The target is toxin ParE1/3/4.

Target sequence: MSVKGAKRFLVRPRAGAQITAAIQYYAVTMQAPSAARGFVDELQSAYELIKRNPDAGSPRLEAELGMPGLRSWRLPKYPYLIVYFRHPDFVDVVDVPHTRTNYLAALINDLGLP

Starting nanobody, numbered sequentially along the chain: QLQLVESGGGLVQAGGSLRLSCTASGRPSNMGWFRQGPGKEREFVALINWNGDSTYYADSVKGRFTISRDNAKNTLYLQMNSLKSEDTAVYYCAARNPHQSPPRLFGYWGKGTRVTVSS

The two are predicted to dock like this:
């Protein structure tokens, strides 16, 4: 029996801070406001796709880390990954890392502490 | 209920090597090493999946440390080469508890083994 269309979407503070940092990087550091708008648009499109079908994200991290419900969604035009847990009642966005960092080590460190 | 016992810690000079072992009382799934240095938070060192096909390392230890496991002996290893003073810590073995709710990755912990790296 599959769960379809999660009722809520929770963005954890770490993930929220990463999103804000990415926007600020494109808009301010790179002086590229159109890239910043494009990032936000792709992020919102990804949120809508995940909201409609939380199981559509890649299960690769679930298999690698042994964490039931862990999924990921790569943005098509930006080097960022949405890492989320699919819970029965909501989607839990835990991380939005740049794909060229050692994001698995950082995630394992965050999720592995007591 | 899974019990984990670390061994192999000790005093070593910078540049030296140590091998840590962790013996489990049963057959664990994913296992890893964490460490806690003086006055610091506990931090991730390395992870190995249940059958040994996948390994992950913190940036600070990549290329110097190797995690491995012998499932016939229910034993996890950490080979530590080219040791530095910043590697001084208590090293903890951890194992996944399949009954534990997300997002927590590990539910079983050893009591640790001390590694001291002198210059």
């Amino acid at each position: 029996m599959s769960v379809k269309g999660a009722k809520r979407f929770l963005v954890r503070p770490r993930a929220g801070a990463q999103i804000t940092a990415a926007i600020q990087y494109y808009a301010v550091t790179m002086q590229a406001p159109s890239a910043a708008r494009g990032f936000v648009d792709e992020l919102q499109s990804a949120y809508e796709l995940i909201k409609r079908n939380p199981d559509a994200g890649s299960p690769r991290l679930e298999a690698e880390l042994g964490m039931p419900g862990l999924r990921s969604w790569r943005l098509p035009k930006y080097p960022y990954l949405i890492v989320y847990f699919r819970h029965p009642d909501f989607v839990d966005v835990v991380d939005v890392p740049h794909t060229r960092t050692n994001y698995l080590a950082a995630l394992i460190n965050d999720l592995g502490l007591p | 209920q899974l019990q984990l016992v670390e061994s192999g810690g000790g005093l070593v000079q910078a540049g030296g090597s140590l091998r840590l072992s962790c013996t489990a009382s049963g057959r664990p799934s994913n296992m890893g090493w964490f460490r806690q240095g003086p006055g610091k938070e506990r931090e991730f060192v390395a992870l190995i999946n249940w059958n040994g096909d996948s390994t992950y390392y913190a940036d600070s230890v990549k290329g110097r440390f190797t995690i491995s496991r012998d499932n016939a002996k229910n034993t996890l290893y950490l080979q530590m080469n080219s040791l530095k003073s910043e590697d001084t810590a208590v090293y903890y073995c951890a194992a996944r508890n399949p009954h534990q709710s997300p997002p927590r990755l590990f539910g079983y912990w050893g009591k640790g083994t001390r590694v001291t790296v002198s210059s």

All structures and changes in binding described here come from prediction, not experiment.

## Leu105 to Arg

Replacing the binder's Leu105 with Arg is expected to hurt badly. The leucine lies against target Leu65, Met67, Ile108, Leu111 and Gly112 and shares a backbone hydrogen bond with Leu111. With arginine there is no reliable binding pose, probably because this nonpolar patch cannot accommodate a charge. The starting design remains the running best.

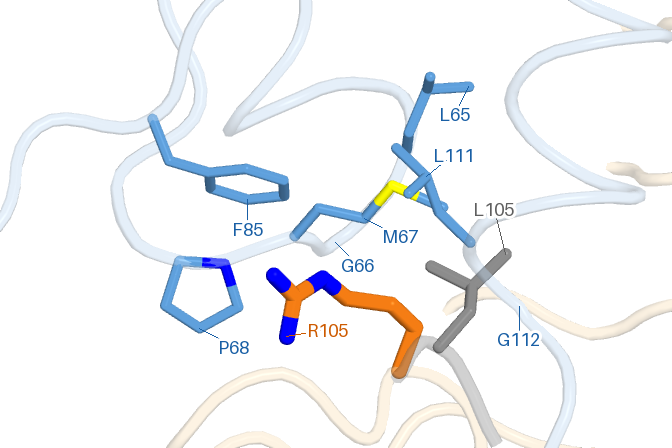
Binder Leu105 to Arg, with the old side chain in gray, the new in orange, and target residues including Leu65, Met67 and Leu111 in blue. Throughout, dashed lines are the polar contacts of just the one model drawn; the text counts only contacts that most of the models share.

## Asn51 to Ser

Asn51 to Ser in the binder is expected to make little difference. Neither side chain keeps in contact with the target, and the replacement is dropped.

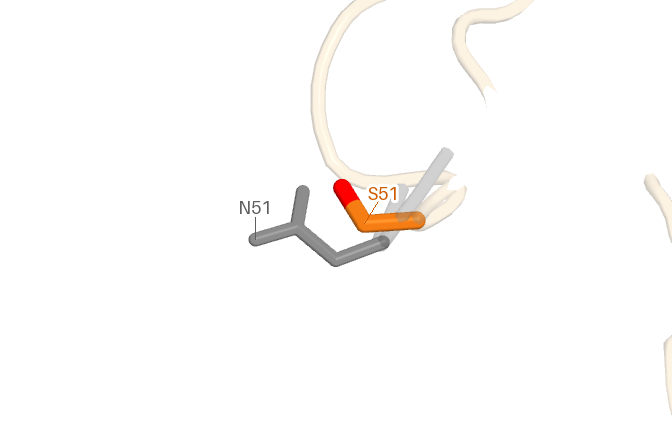
Binder Asn51 to Ser, with no target residue near enough to draw.

## Pro103 to Ile, Leu105 to Trp

Together, Pro103 to Ile and Leu105 to Trp are expected to hurt. Binder Pro103 originally touches target Phe85 and Leu111, while Leu105 fills the nonpolar patch. The variant cannot be placed confidently and is discarded. Tryptophan may be too bulky, though the two effects are not separated.

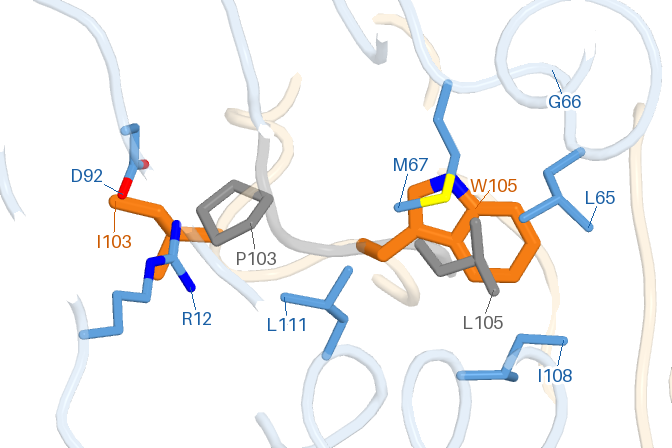
Binder Pro103 to Ile and Leu105 to Trp, near target Leu65, Met67, Ile108 and Leu111.

## Asn51 to Ser, His99 to Lys

Combining Asn51 to Ser with His99 to Lys leaves predicted binding about the same. Neither binder position has a steady partner on the target before or after, and neither replacement is kept.

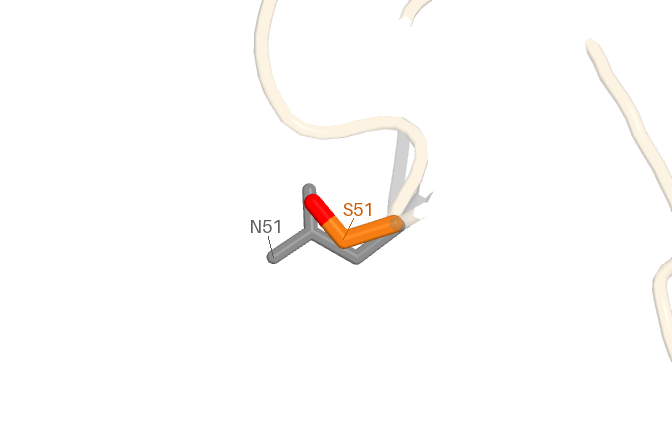
Binder Asn51 to Ser, with no target residue within drawing range.

## Arg104 to Gln, Leu105 to Val

The variant with Arg104 to Gln and Leu105 to Val is expected to hurt severely. In the running best, binder Arg104 rests on target Pro114 and Leu105 reaches into the nonpolar patch. The variant has no dependable pose and is set aside. Valine may be too short for the patch, but losing the arginine could also matter.

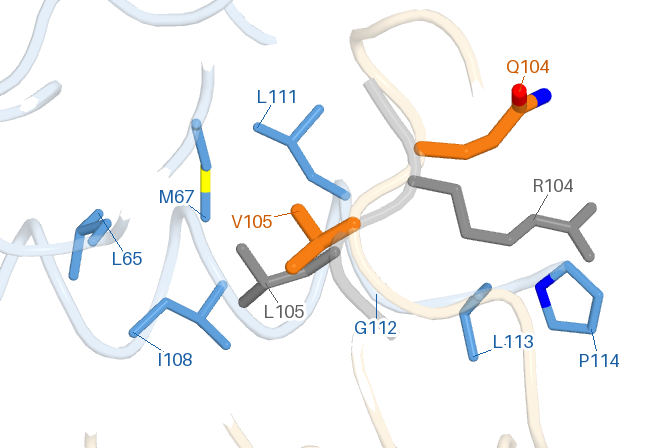
Binder Arg104 to Gln and Leu105 to Val, beside target Leu65, Met67, Leu111 and Pro114.

## Ser54 to Ile, Pro102 to Ser

Together, Ser54 to Ile and Pro102 to Ser are expected to help, and this variant becomes the running best. Binder Ile54 leans on target Glu64, where serine had no steady contact. Meanwhile, binder positions 102 and 103 lose their packing against target Phe85, as do binder Tyr56 against target Glu64 and binder Phe106 against target Gly112. Isoleucine covering the glutamate's nonpolar stem may outweigh these losses, but neither replacement is tested alone.

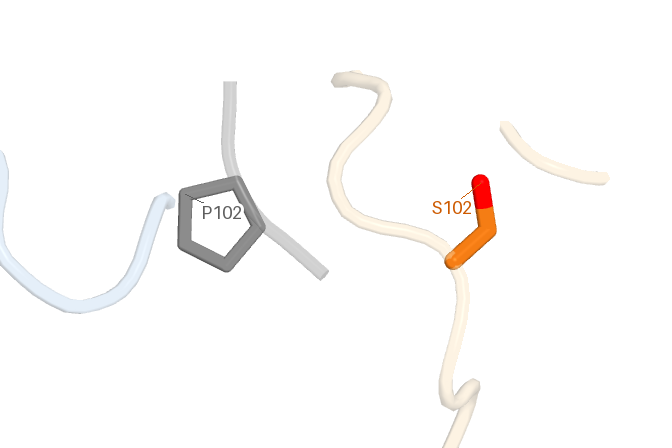
Binder Pro102 to Ser, with the old binder laid onto the new pose and no target residue close enough to draw.

## Tyr56 to Leu

Changing binder Tyr56 to Leu is expected to hurt, so tyrosine stays. Leucine still meets target Leu104 and Ile108 but cannot make the hydrogen bond to target Glu64. This suggests that the position benefits from both a nonpolar surface and a polar tip.

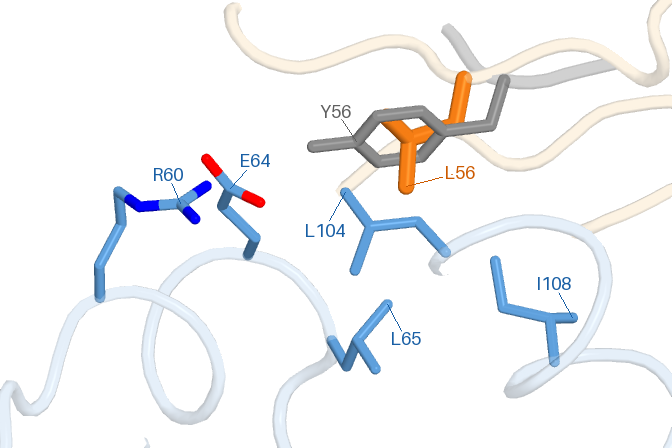
Binder Tyr56 to Leu, near target Glu64, Leu104 and Ile108.

## Ile54 to Lys, Pro103 to Ile

With Ile54 to Lys and Pro103 to Ile, no real change is expected, and the running best stands. Binder Lys54 only grazes target Glu64, though its opposite charge might offset the lost packing. Binder position 103 brushes target Met67 with either side chain.

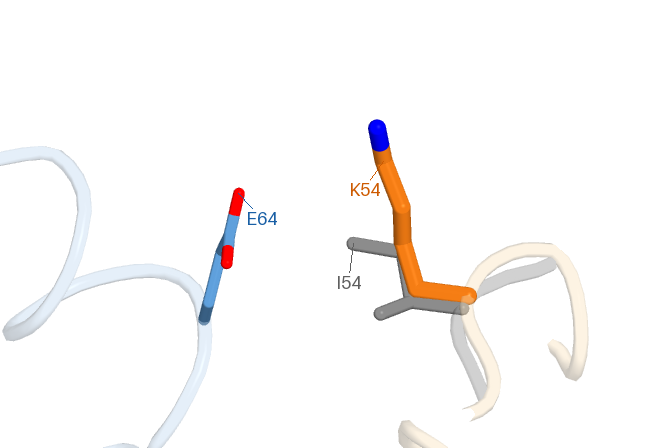
Binder Ile54 to Lys, beside target Glu64.

## Pro28 to Asp, Pro103 to Tyr

Pro28 to Asp with Pro103 to Tyr is expected to be neutral and is not carried forward. Binder position 28 has no lasting target contact either way. Binder Tyr103 trades a faint touch on target Met67 for packing and a hydrogen bond with target His87, so an added contact need not improve predicted binding.

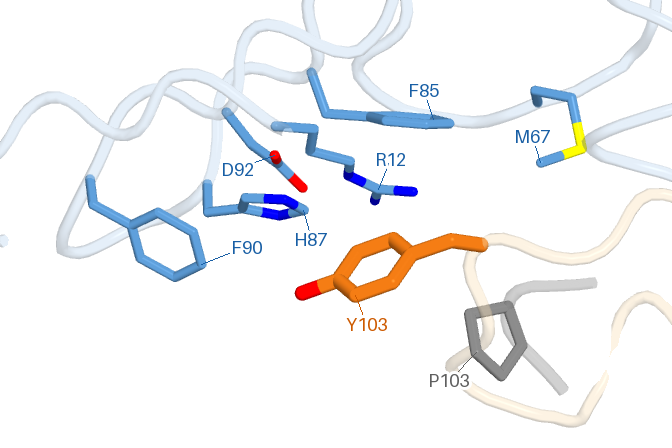
Binder Pro103 to Tyr, near target Met67, Phe85 and His87.

## Arg104 to Leu, Phe106 to Asn

Pairing Arg104 to Leu with Phe106 to Asn is expected to hurt greatly, and both are dropped. Beforehand, binder Arg104 lies against target Pro114 and binder Phe106 just reaches target Gly112. Afterward, no trustworthy pose emerges. These modest contacts do not readily explain so large a loss.

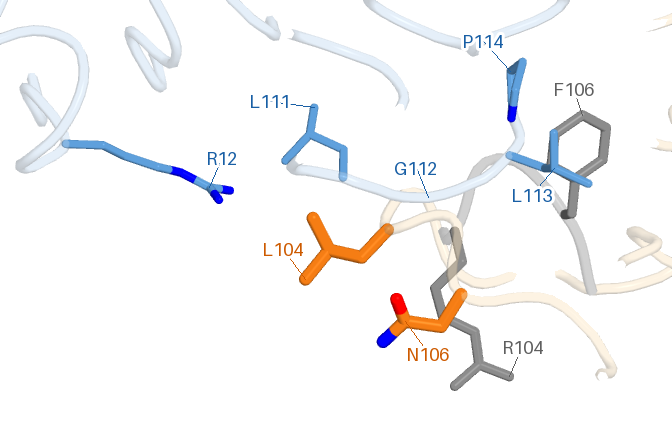
Binder Arg104 to Leu and Phe106 to Asn, near target Arg12, Gly112 and Pro114.

## Asn30 to Tyr

The replacement Asn30 to Tyr is expected to hurt badly and is not kept. Binder Asn30 hydrogen-bonds to the backbone of target Glu64 and Leu65. Tyrosine keeps the first bond and packs against both residues, but binder Ile54 loses target Glu64 and binder Leu105 loses target Gly112. The large ring may push neighboring parts of the interface apart.

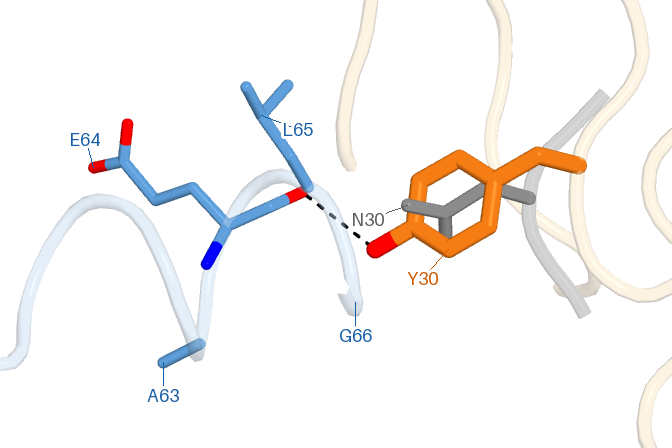
Binder Asn30 to Tyr, beside target Ala63, Glu64, Leu65 and Gly66.

## Phe106 to Gln

On its own, Phe106 to Gln is expected to hurt severely, leaving the running best unchanged. Binder Phe106 only skims target Gly112, yet glutamine leaves the pose uncertain. That contact does not account for the result; the ring may instead support the binder loop carrying Leu105.

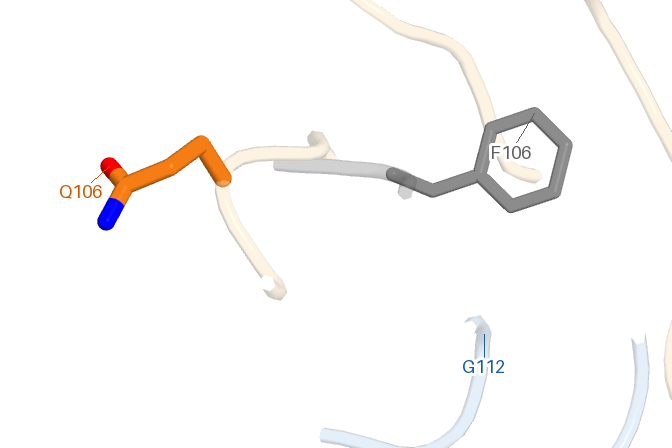
Binder Phe106 to Gln near target Gly112, with the variant laid onto the earlier design's pose.

## Asn30 to Arg, Arg104 to Met

Asn30 to Arg plus Arg104 to Met is expected to hurt, and neither is retained. Binder Arg30 bonds to the target backbone at Ala63 and Glu64 instead of Glu64 and Leu65, and binder Ile54 loses its packing on Glu64. Binder Met104 keeps the contact with target Pro114. Arginine may be too long for position 30, although either replacement could be responsible.

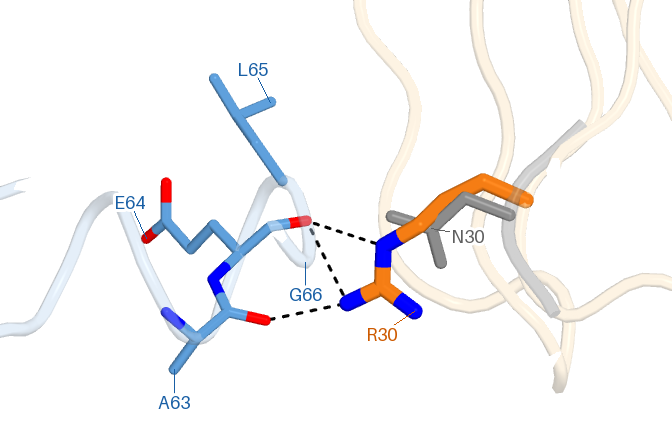
Binder Asn30 to Arg, alongside target Ala63 through Gly66.

## Leu105 to Arg, Phe106 to Ile

A variant carrying Leu105 to Arg and Phe106 to Ile is expected to hurt greatly and is discarded. The binder's fit in the nonpolar patch and its light touch on target Gly112 give way to an unresolved pose. The arginine could explain this alone, given its earlier effect.

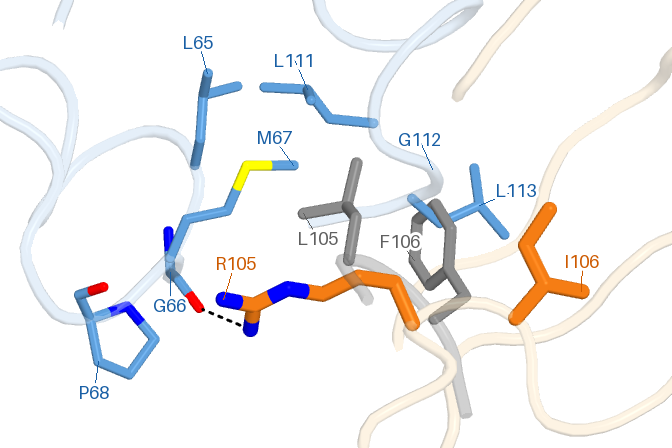
Binder Leu105 to Arg and Phe106 to Ile, near target Leu65, Met67, Leu111 and Gly112.

## Asn97 to Ala

Trimming binder Asn97 to Ala is expected neither to help nor to hurt. Neither residue engages the target steadily, and asparagine stays.

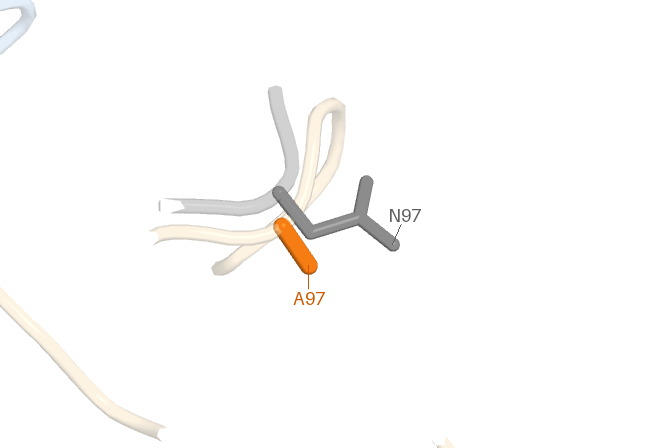
Binder Asn97 to Ala, with no target residue close enough to show.

## Leu105 to Arg again

Leu105 to Arg, now made in the current running best, is again expected to hurt badly and is dropped. Leucine's contacts with target Leu65, Met67, Ile108, Leu111 and Gly112 give way to no convincing pose. The replacements at binder positions 54 and 102 apparently do not lessen reliance on this anchor.

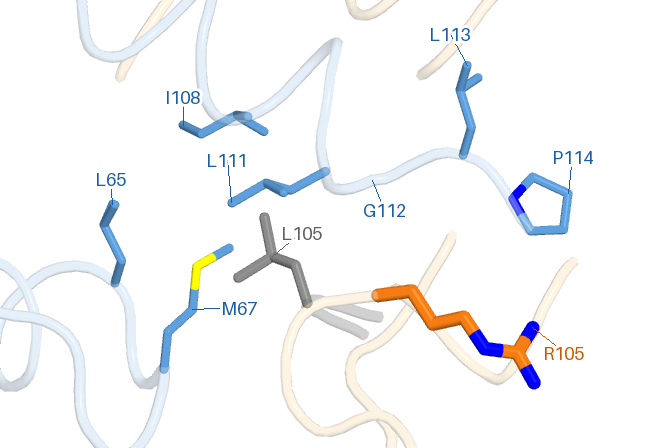
Binder Leu105 to Arg, among target Leu65, Met67, Ile108 and Leu111.

## Asn30 to Asp, Gly107 to Asp

Introducing Asn30 to Asp and Gly107 to Asp is expected to hurt severely, so the running best holds. Binder Asn30 bonds to the target backbone, while Gly107 has no steady target contact. The variant cannot be reliably positioned. Aspartate at 30 lacks asparagine's side-chain hydrogen-bond donor and may repel target Glu64, while replacing glycine could strain the binder loop.

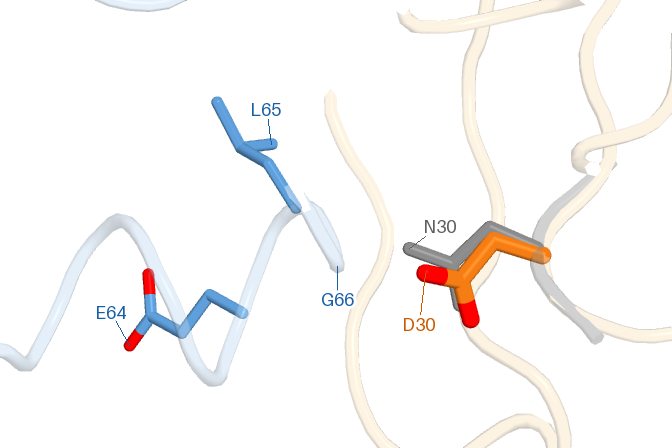
Binder Asn30 to Asp near target Glu64, Leu65 and Gly66, with the variant laid onto the earlier design's pose.

## Asn30 to His

The replacement Asn30 to His is expected to help greatly and gives a new running best. Histidine keeps the hydrogen bond to the backbone of target Glu64 and exchanges the one to target Leu65 for packing. Tyrosine makes similar contacts, but histidine costs none elsewhere, which suggests that its smaller ring fits without disturbing its neighbors.

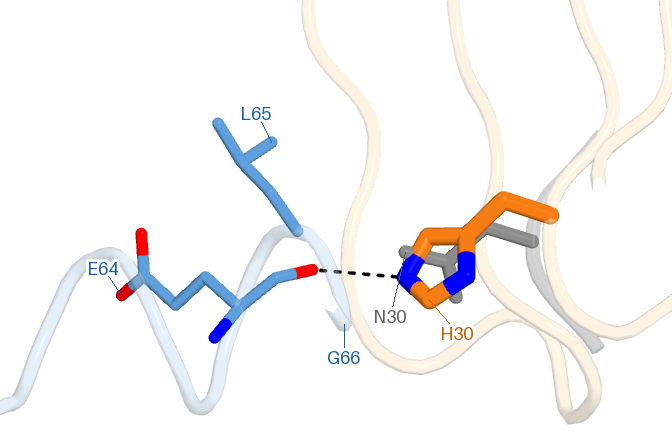
Binder Asn30 to His, beside target Glu64, Leu65 and Gly66.

## His30 to Pro, Pro103 to Leu

His30 to Pro combined with Pro103 to Leu is expected to hurt and is not adopted. Binder Pro30 still touches target Leu65 but cannot donate a hydrogen bond to Glu64. Binder Leu103 makes only glancing contacts, and binder Leu47 gains packing on target Leu65. Binder Arg104 also loses a bond to the backbone of target Leu113. The two missing bonds may explain the decline.

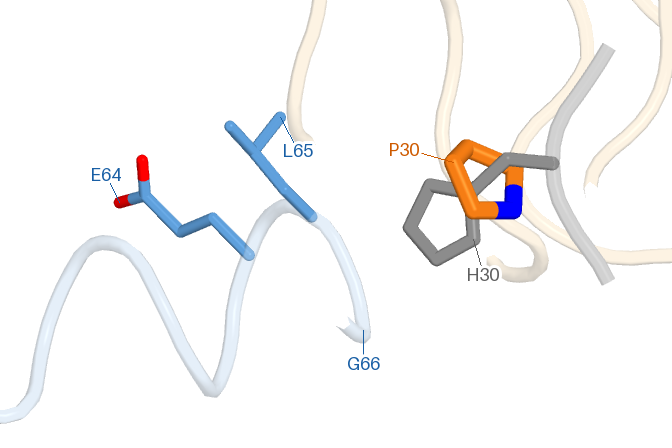
Binder His30 to Pro, beside target Glu64, Leu65 and Gly66.

## What the target favors

The best design overall carries Asn30 to His, Ser54 to Ile and Pro102 to Ser. It is predicted to bind far better than the start, with moderate confidence in the modelled interface.

Final sequence: QLQLVESGGGLVQAGGSLRLSCTASGRPSHMGWFRQGPGKEREFVALINWNGDITYYADSVKGRFTISRDNAKNTLYLQMNSLKSEDTAVYYCAARNPHQSSPRLFGYWGKGTRVTVSS

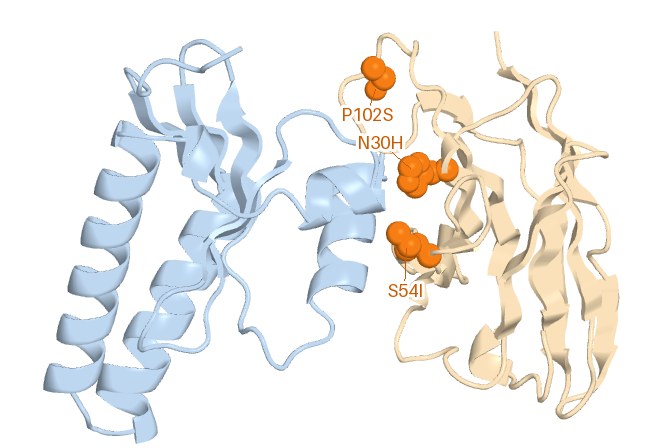
The final complex, with the target in pale blue, the binder in pale orange and side chains that differ from the start as orange spheres.

The predictions favor leucine at binder position 105, seated among target Leu65, Met67, Ile108 and Leu111. Around target Glu64, they favor a compact hydrogen-bonding ring at binder position 30 and tyrosine at 56. Binder Ile54 also packs there, though its benefit is seen only together with Ser102. Binder Phe106 is worth preserving despite its scant contact. So, less certainly, is Arg104, which bonds to the backbone of target Asp110 and Leu113 but is never replaced alone.

Binder Phe34, Arg42, Phe44, Leu47 and Trp109 pack along the target's C-terminal stretch. Binder Tyr57 and Asp59 bond to target Asn102, and binder Arg96 to target Gly66. None of these is tested by replacement.

In the binder, the predictions argue against a charge at 105 and probably a change of size there, as well as polar residues at 106, leucine at 56, and tyrosine or possibly arginine at 30. Positions 28, 51, 97, 99 and 103 appear more tolerant, but show no predicted gain.